Q: The target is a stress-response A/B barrel domain-containing protein, with this sequence: MGKIVHIVLWKLKGPIANHEVAKEAISALYKVPGAEVMKLGPPLLDGRAKGFNWGLYSIFSSAEALQKYAVSEAHVKVVENNVKPNVEDLIAYDFELDE

The starting minibinder is: SKLKRIRKDARELMEKLEEARKYAEKEGSEKAKRRYRELKEAVMRGDLDEAKRLAKLLEEENDNNFNIAIAAINVKAAIIALKKALQ

A: All the structures and binding changes here are computed predictions, not experimental observations.

Q: How does the binder edit A69M affect the starting design, our first template?

A: It probably underperforms the template by a wide margin. A69, on the binder's fourth helix, rests against target K31, and with methionine there the candidate cannot be placed reliably on the target. Alanine's side chain is just a methyl group, so a likely explanation is that the longer methionine has no room.

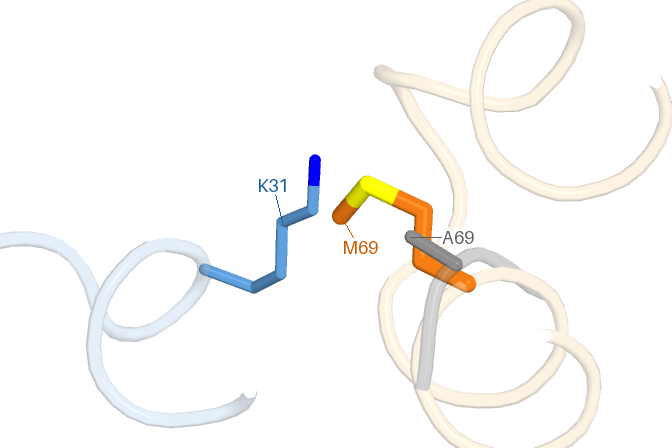
A69M is shown beside target K31, with the old side chain in gray, the new one in orange and the target in blue. Only one of the repeated predictions is pictured each time, with dashes for its possible hydrogen bonds; the description keeps to bonds found in a majority of the models.

Q: Does I73N compromise binding relative to the template?

A: Yes, predicted binding suffers badly. I73, one turn further along helix 4, lies across target E24, A28 and K31, whereas the asparagine candidate has no dependable bound structure. Glutamate and lysine have hydrocarbon stems beneath their charged tips, and together with alanine these probably form a greasy patch that suits isoleucine better than a polar amide.

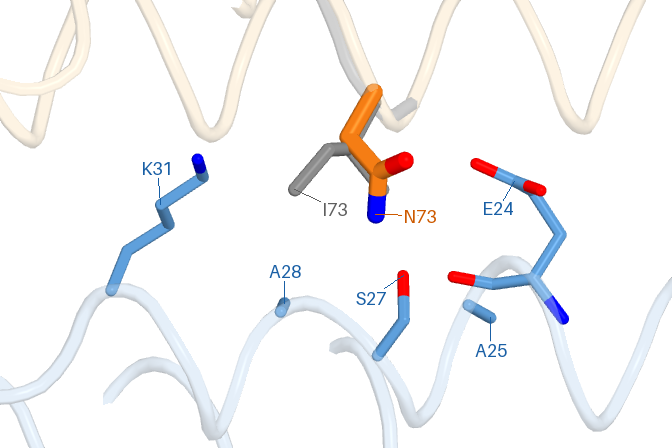
I73N is overlaid on the earlier design's pose, with target E24, A25, S27, A28 and K31.

Q: How does the F66E candidate compare with the template in affinity?

A: It is predicted to match the template closely. F66, near the start of helix 4, touches target K31, A74 and V78. Glutamate keeps only the K31 contact, and binder N67 loses its hydrogen bond to target K77. A negative charge near lysine might offset these losses, although no salt bridge appears.

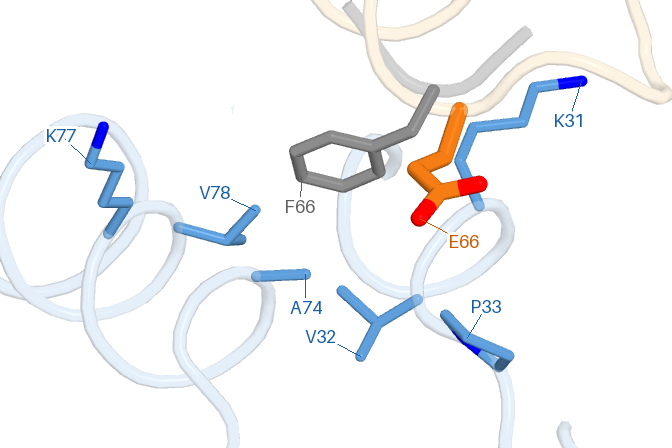
F66E is shown with target K31, V32, P33, A74, K77 and V78.

Q: What is the verdict on I70R: tighter, looser or the same?

A: Looser, by prediction. I70 on helix 4 nestles against target A28 and K31. Arginine instead lies along target K77 and hydrogen-bonds to target N82, while the bond from binder N67 to target K77 disappears. The new contacts apparently do not repay the loss of that bond and of the nonpolar packing.

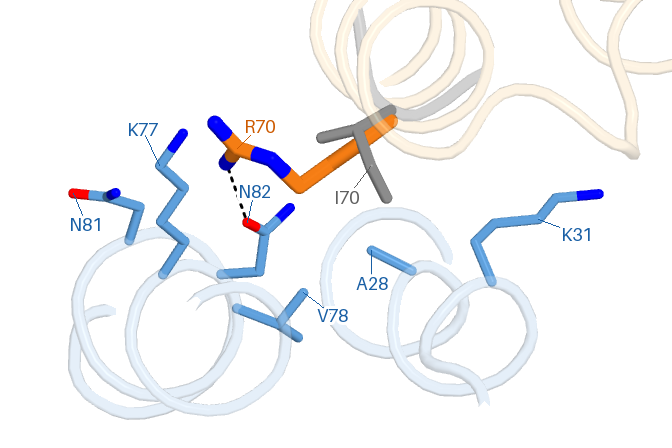
I70R is shown with target A28, K31, K77, V78, N81 and N82.

Q: Does F66I improve complementarity at the interface?

A: No, modelled binding is about unchanged. Like glutamate, isoleucine stays against target K31 but gives up target A74 and V78, and binder N67 again loses its bond to target K77. On this template, the aromatic ring seems dispensable.

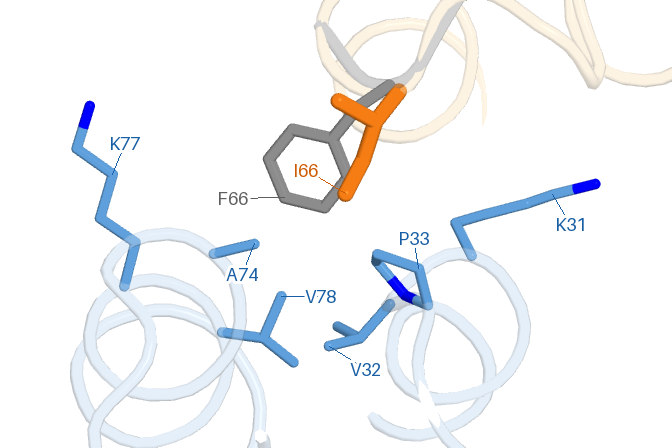
F66I is shown with target K31, V32, P33, A74, K77 and V78.

Q: How does D47E affect the binder?

A: It probably matches the template. Position 47 sits in a binder loop, where neither aspartate nor glutamate makes lasting contact with the target. The edit keeps the charge and adds one methylene group, so the interface has little reason to respond.

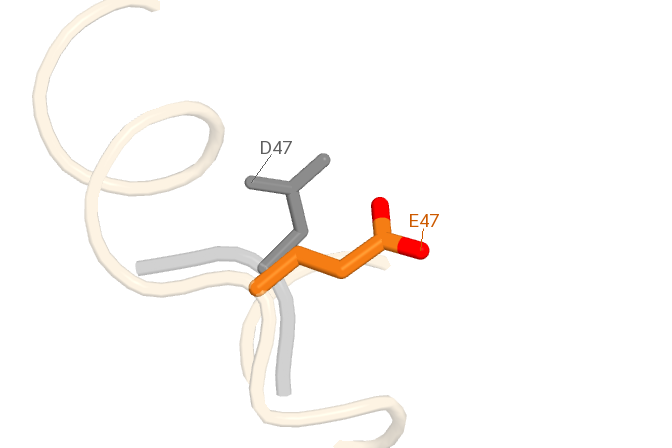
D47E is shown with no target residue near enough to draw.

Q: Does I80R compromise binding?

A: Yes, it is expected to weaken it. I80, late in helix 4, covers target E20, V21 and E24. Arginine still touches E20 and V21, and forms a salt bridge with E24.

Its neighbors change too. Binder K52 loses its salt bridge to target E20, binder K84 shifts its packing from target E20 to A17, and binder E59 is no longer near the like charge of target E24. With gains and losses mixed, the cause is uncertain, but a new salt bridge evidently need not mean a net benefit.

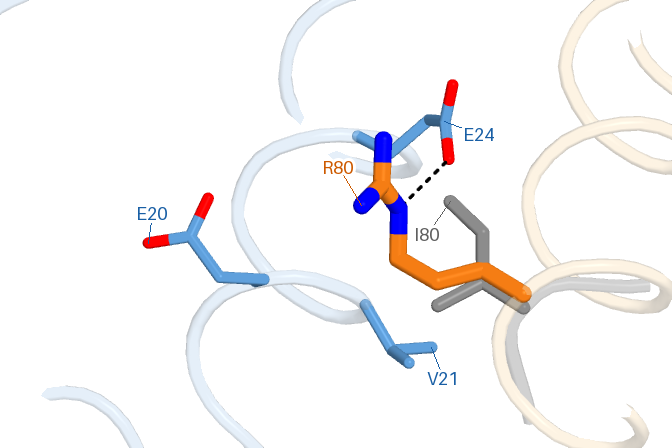
I80R is shown with target E20, V21 and E24.

Q: How does I80T compare with the template in affinity?

A: The two are predicted to be about level. Threonine preserves isoleucine's contacts with target E20, V21 and E24 and adds a hydrogen bond to E24. Its hydroxyl may make up for the smaller nonpolar surface at this partly acidic site.

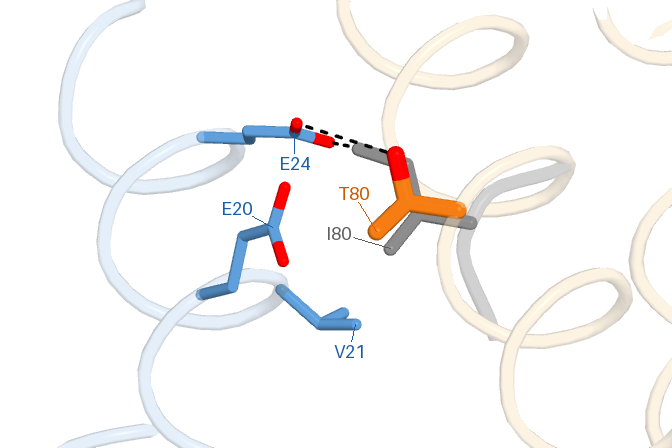
I80T is shown with target E20, V21 and E24.

Q: Is binding tighter, looser or the same with D63E?

A: Tighter in the prediction, and this candidate becomes the template. D63, in the loop before helix 4, forms a salt bridge with target K31, while the longer glutamate only grazes that lysine. The charge is the same and the direct interaction fades, so the contacts do not explain the gain.

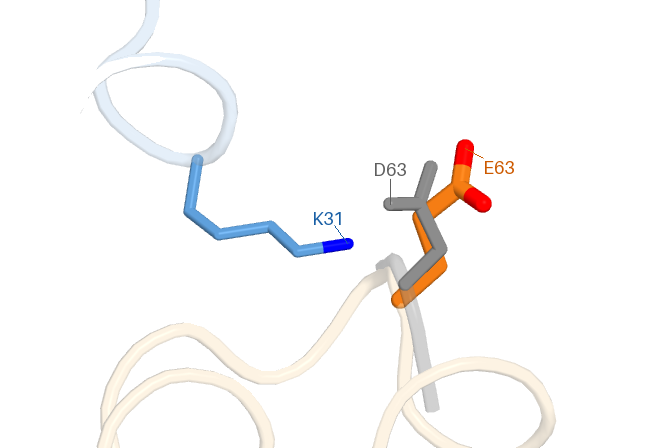
D63E is shown with target K31.

Q: Does I80V improve the fit to the target?

A: No, computed binding worsens sharply. Where isoleucine meets target E20, V21 and E24, valine leaves the candidate without a trustworthy bound arrangement. It has less nonpolar surface and no hydroxyl to compensate, which may distinguish it from the similarly sized threonine. That reading is tentative, since the threonine candidate lacks D63E.

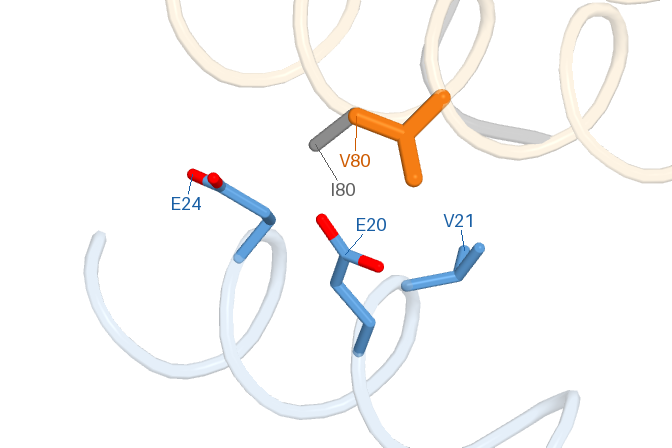
I80V is shown with target E20, V21 and E24.

Q: What effect does A77I have relative to the template?

A: It probably performs far worse. A77 on helix 4 sits against target E24. Isoleucine also reaches target A25, but binder A81 parts from target V21, and binder K84 loses both its packing and its salt bridge with target E20. This suggests that the extra bulk props the end of the helix away from the target.

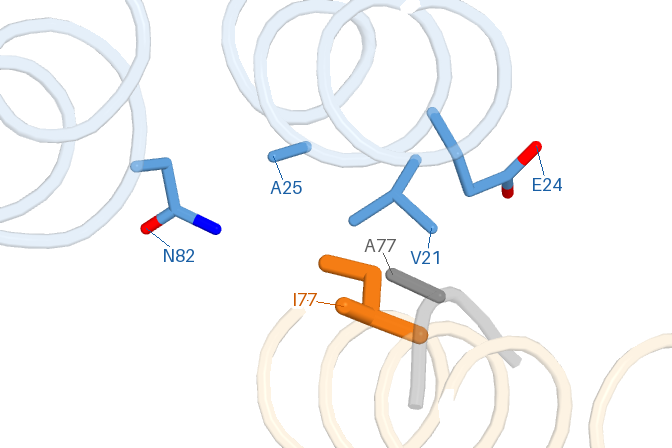
A77I is shown with target V21, E24, A25 and N82.

Q: Does N64D compromise binding?

A: No, it is expected to match the template. Although position 64 adjoins E63 in the binder's loop, neither asparagine nor aspartate engages the target steadily. The added negative charge seems to find no partner.

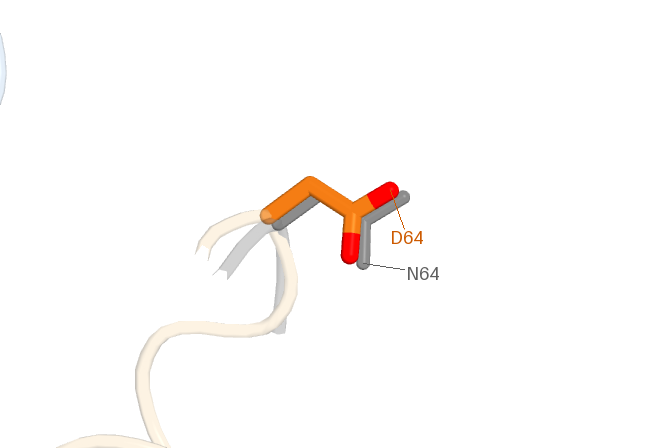
N64D is shown with no target residue close enough to include.

Q: How does the affinity of F66Y compare with the template's?

A: Its predicted affinity falls far short. Phenylalanine contacts target K31, A74 and V78, and tyrosine keeps K31 and A74 but trades V78 for target P33. Losing V78 is unlikely to be the whole cause, because glutamate and isoleucine lose it harmlessly on the starting template. The hydroxyl, carried at the tip of a rigid ring, may be hard to accommodate here.

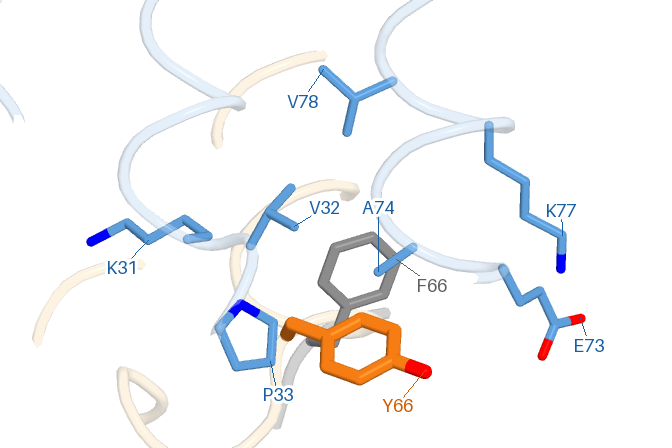
F66Y is shown with target K31, V32, P33, E73, A74, K77 and V78.

Q: What is the verdict on A77T: tighter, looser or the same?

A: Looser, as modelled. Alanine's close contact with target E24 gives way to glancing contacts with target V21, E24 and A25, and binder A81 again leaves target V21. Threonine and isoleucine both branch right beside the backbone, so this position probably needs something small, and alanine also favors a helix more than either does.

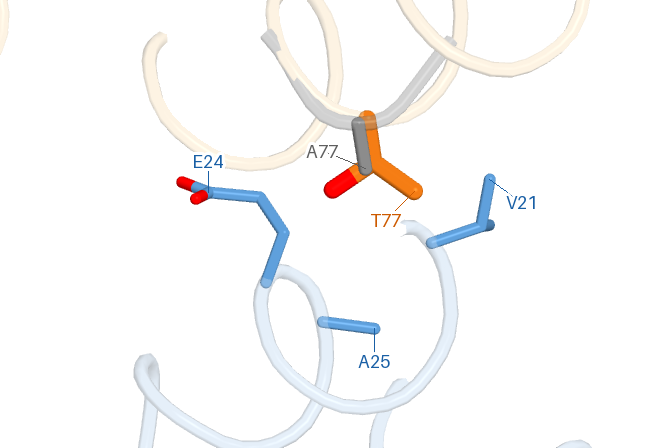
A77T is shown with target V21, E24 and A25.

Q: Does N74S improve complementarity?

A: No, predicted binding becomes much worse. N74 on helix 4 hydrogen-bonds to target N82, and so does serine. The candidate even gains a hydrogen bond from binder Y23 to target K77, while binder F66 reaches target V32 and binder I70 reaches target K77. The shorter side chain may require the binder to shift unfavorably, but the contacts alone do not account for the drop.

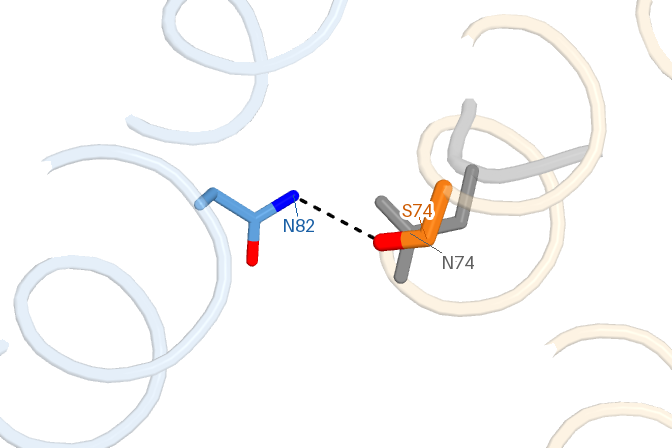
N74S is shown with target N82.

Q: How does I70V affect the binder?

A: It probably outperforms the template, and it is carried forward alongside D63E. Valine touches target A28 and K31 just as isoleucine does, with one carbon fewer. Unlike arginine, it keeps the nonpolar packing, and its smaller size may let it sit more comfortably, though the unchanged partners leave that unconfirmed.

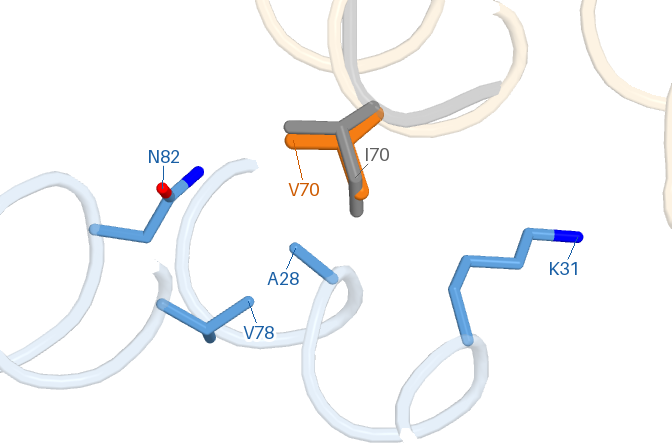
I70V is shown with target A28, K31, V78 and N82.

Q: Does F66I compromise binding on this template?

A: Yes, here it is predicted to, so F66 stays. Isoleucine keeps target K31 and picks up target V32, but loses target A74 and V78. The same edit is neutral before D63E and I70V. Perhaps the ring matters more with a smaller neighbor one turn away at binder position 70, but no candidate separates that effect from the influence of E63.

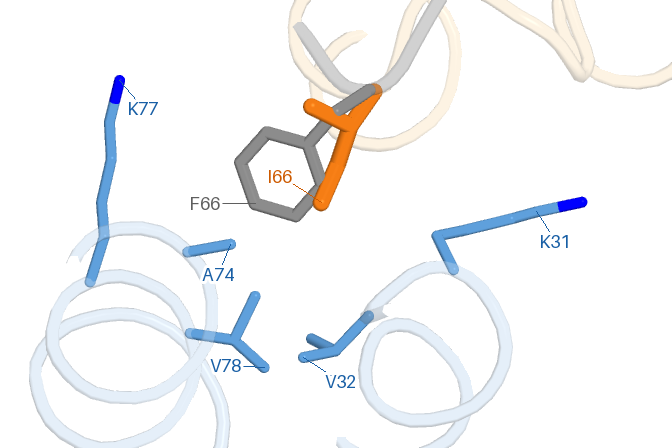
F66I is shown with target K31, V32, A74, K77 and V78.

Q: Which design comes out best overall?

A: The one combining D63E and I70V. It is predicted to bind far better than the start, and its interface is modelled with confidence. Its sequence is: SKLKRIRKDARELMEKLEEARKYAEKEGSEKAKRRYRELKEAVMRGDLDEAKRLAKLLEEENENNFNIAVAAINVKAAIIALKKALQ

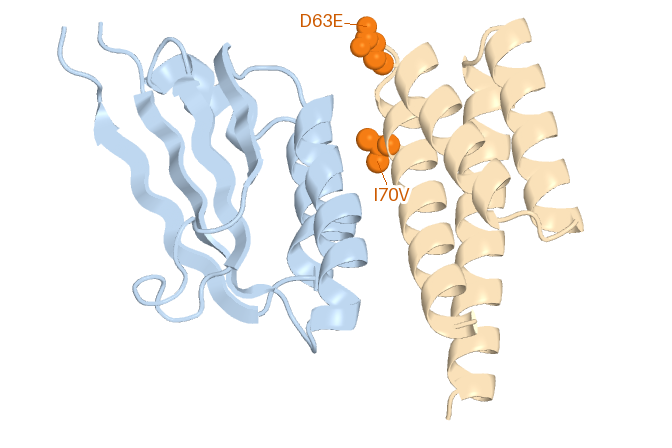
The whole final complex shows the target in pale blue and the binder in pale orange, with the side chains changed by D63E and I70V as orange spheres.

Q: What does this target want from a binder?

A: The predictions favor a closely seated helix 4 whose nonpolar face follows the target helix from E20 to K31. Binder V70 and I73 cover target A28 and K31, and binder I80 covers target E20, V21 and E24. Small residues fill the close approaches, with binder A69 against target K31, A77 against target E24 and A81 against target V21. Binder F66 extends the patch to target A74 and V78, and is preferred over isoleucine once E63 and V70 are present.

Polar contacts border this face. Binder E59, K76 and K84 form salt bridges with target K31, E24 and E20 respectively, though no edit tests those binder positions directly. Asparagine is favored over serine at binder position 74, opposite target N82, and glutamate over aspartate at binder position 63. Conservative edits at loop positions 47 and 64 make little difference.

On the binder, the predictions disfavor added bulk at 69 and 77, a polar amide at 73, arginine at 70 or 80, and tyrosine at 66. They also disfavor valine at 80, although threonine is tolerated there on the starting template. Overall, they reward side chains of a suitable size and shape more than they reward extra contacts.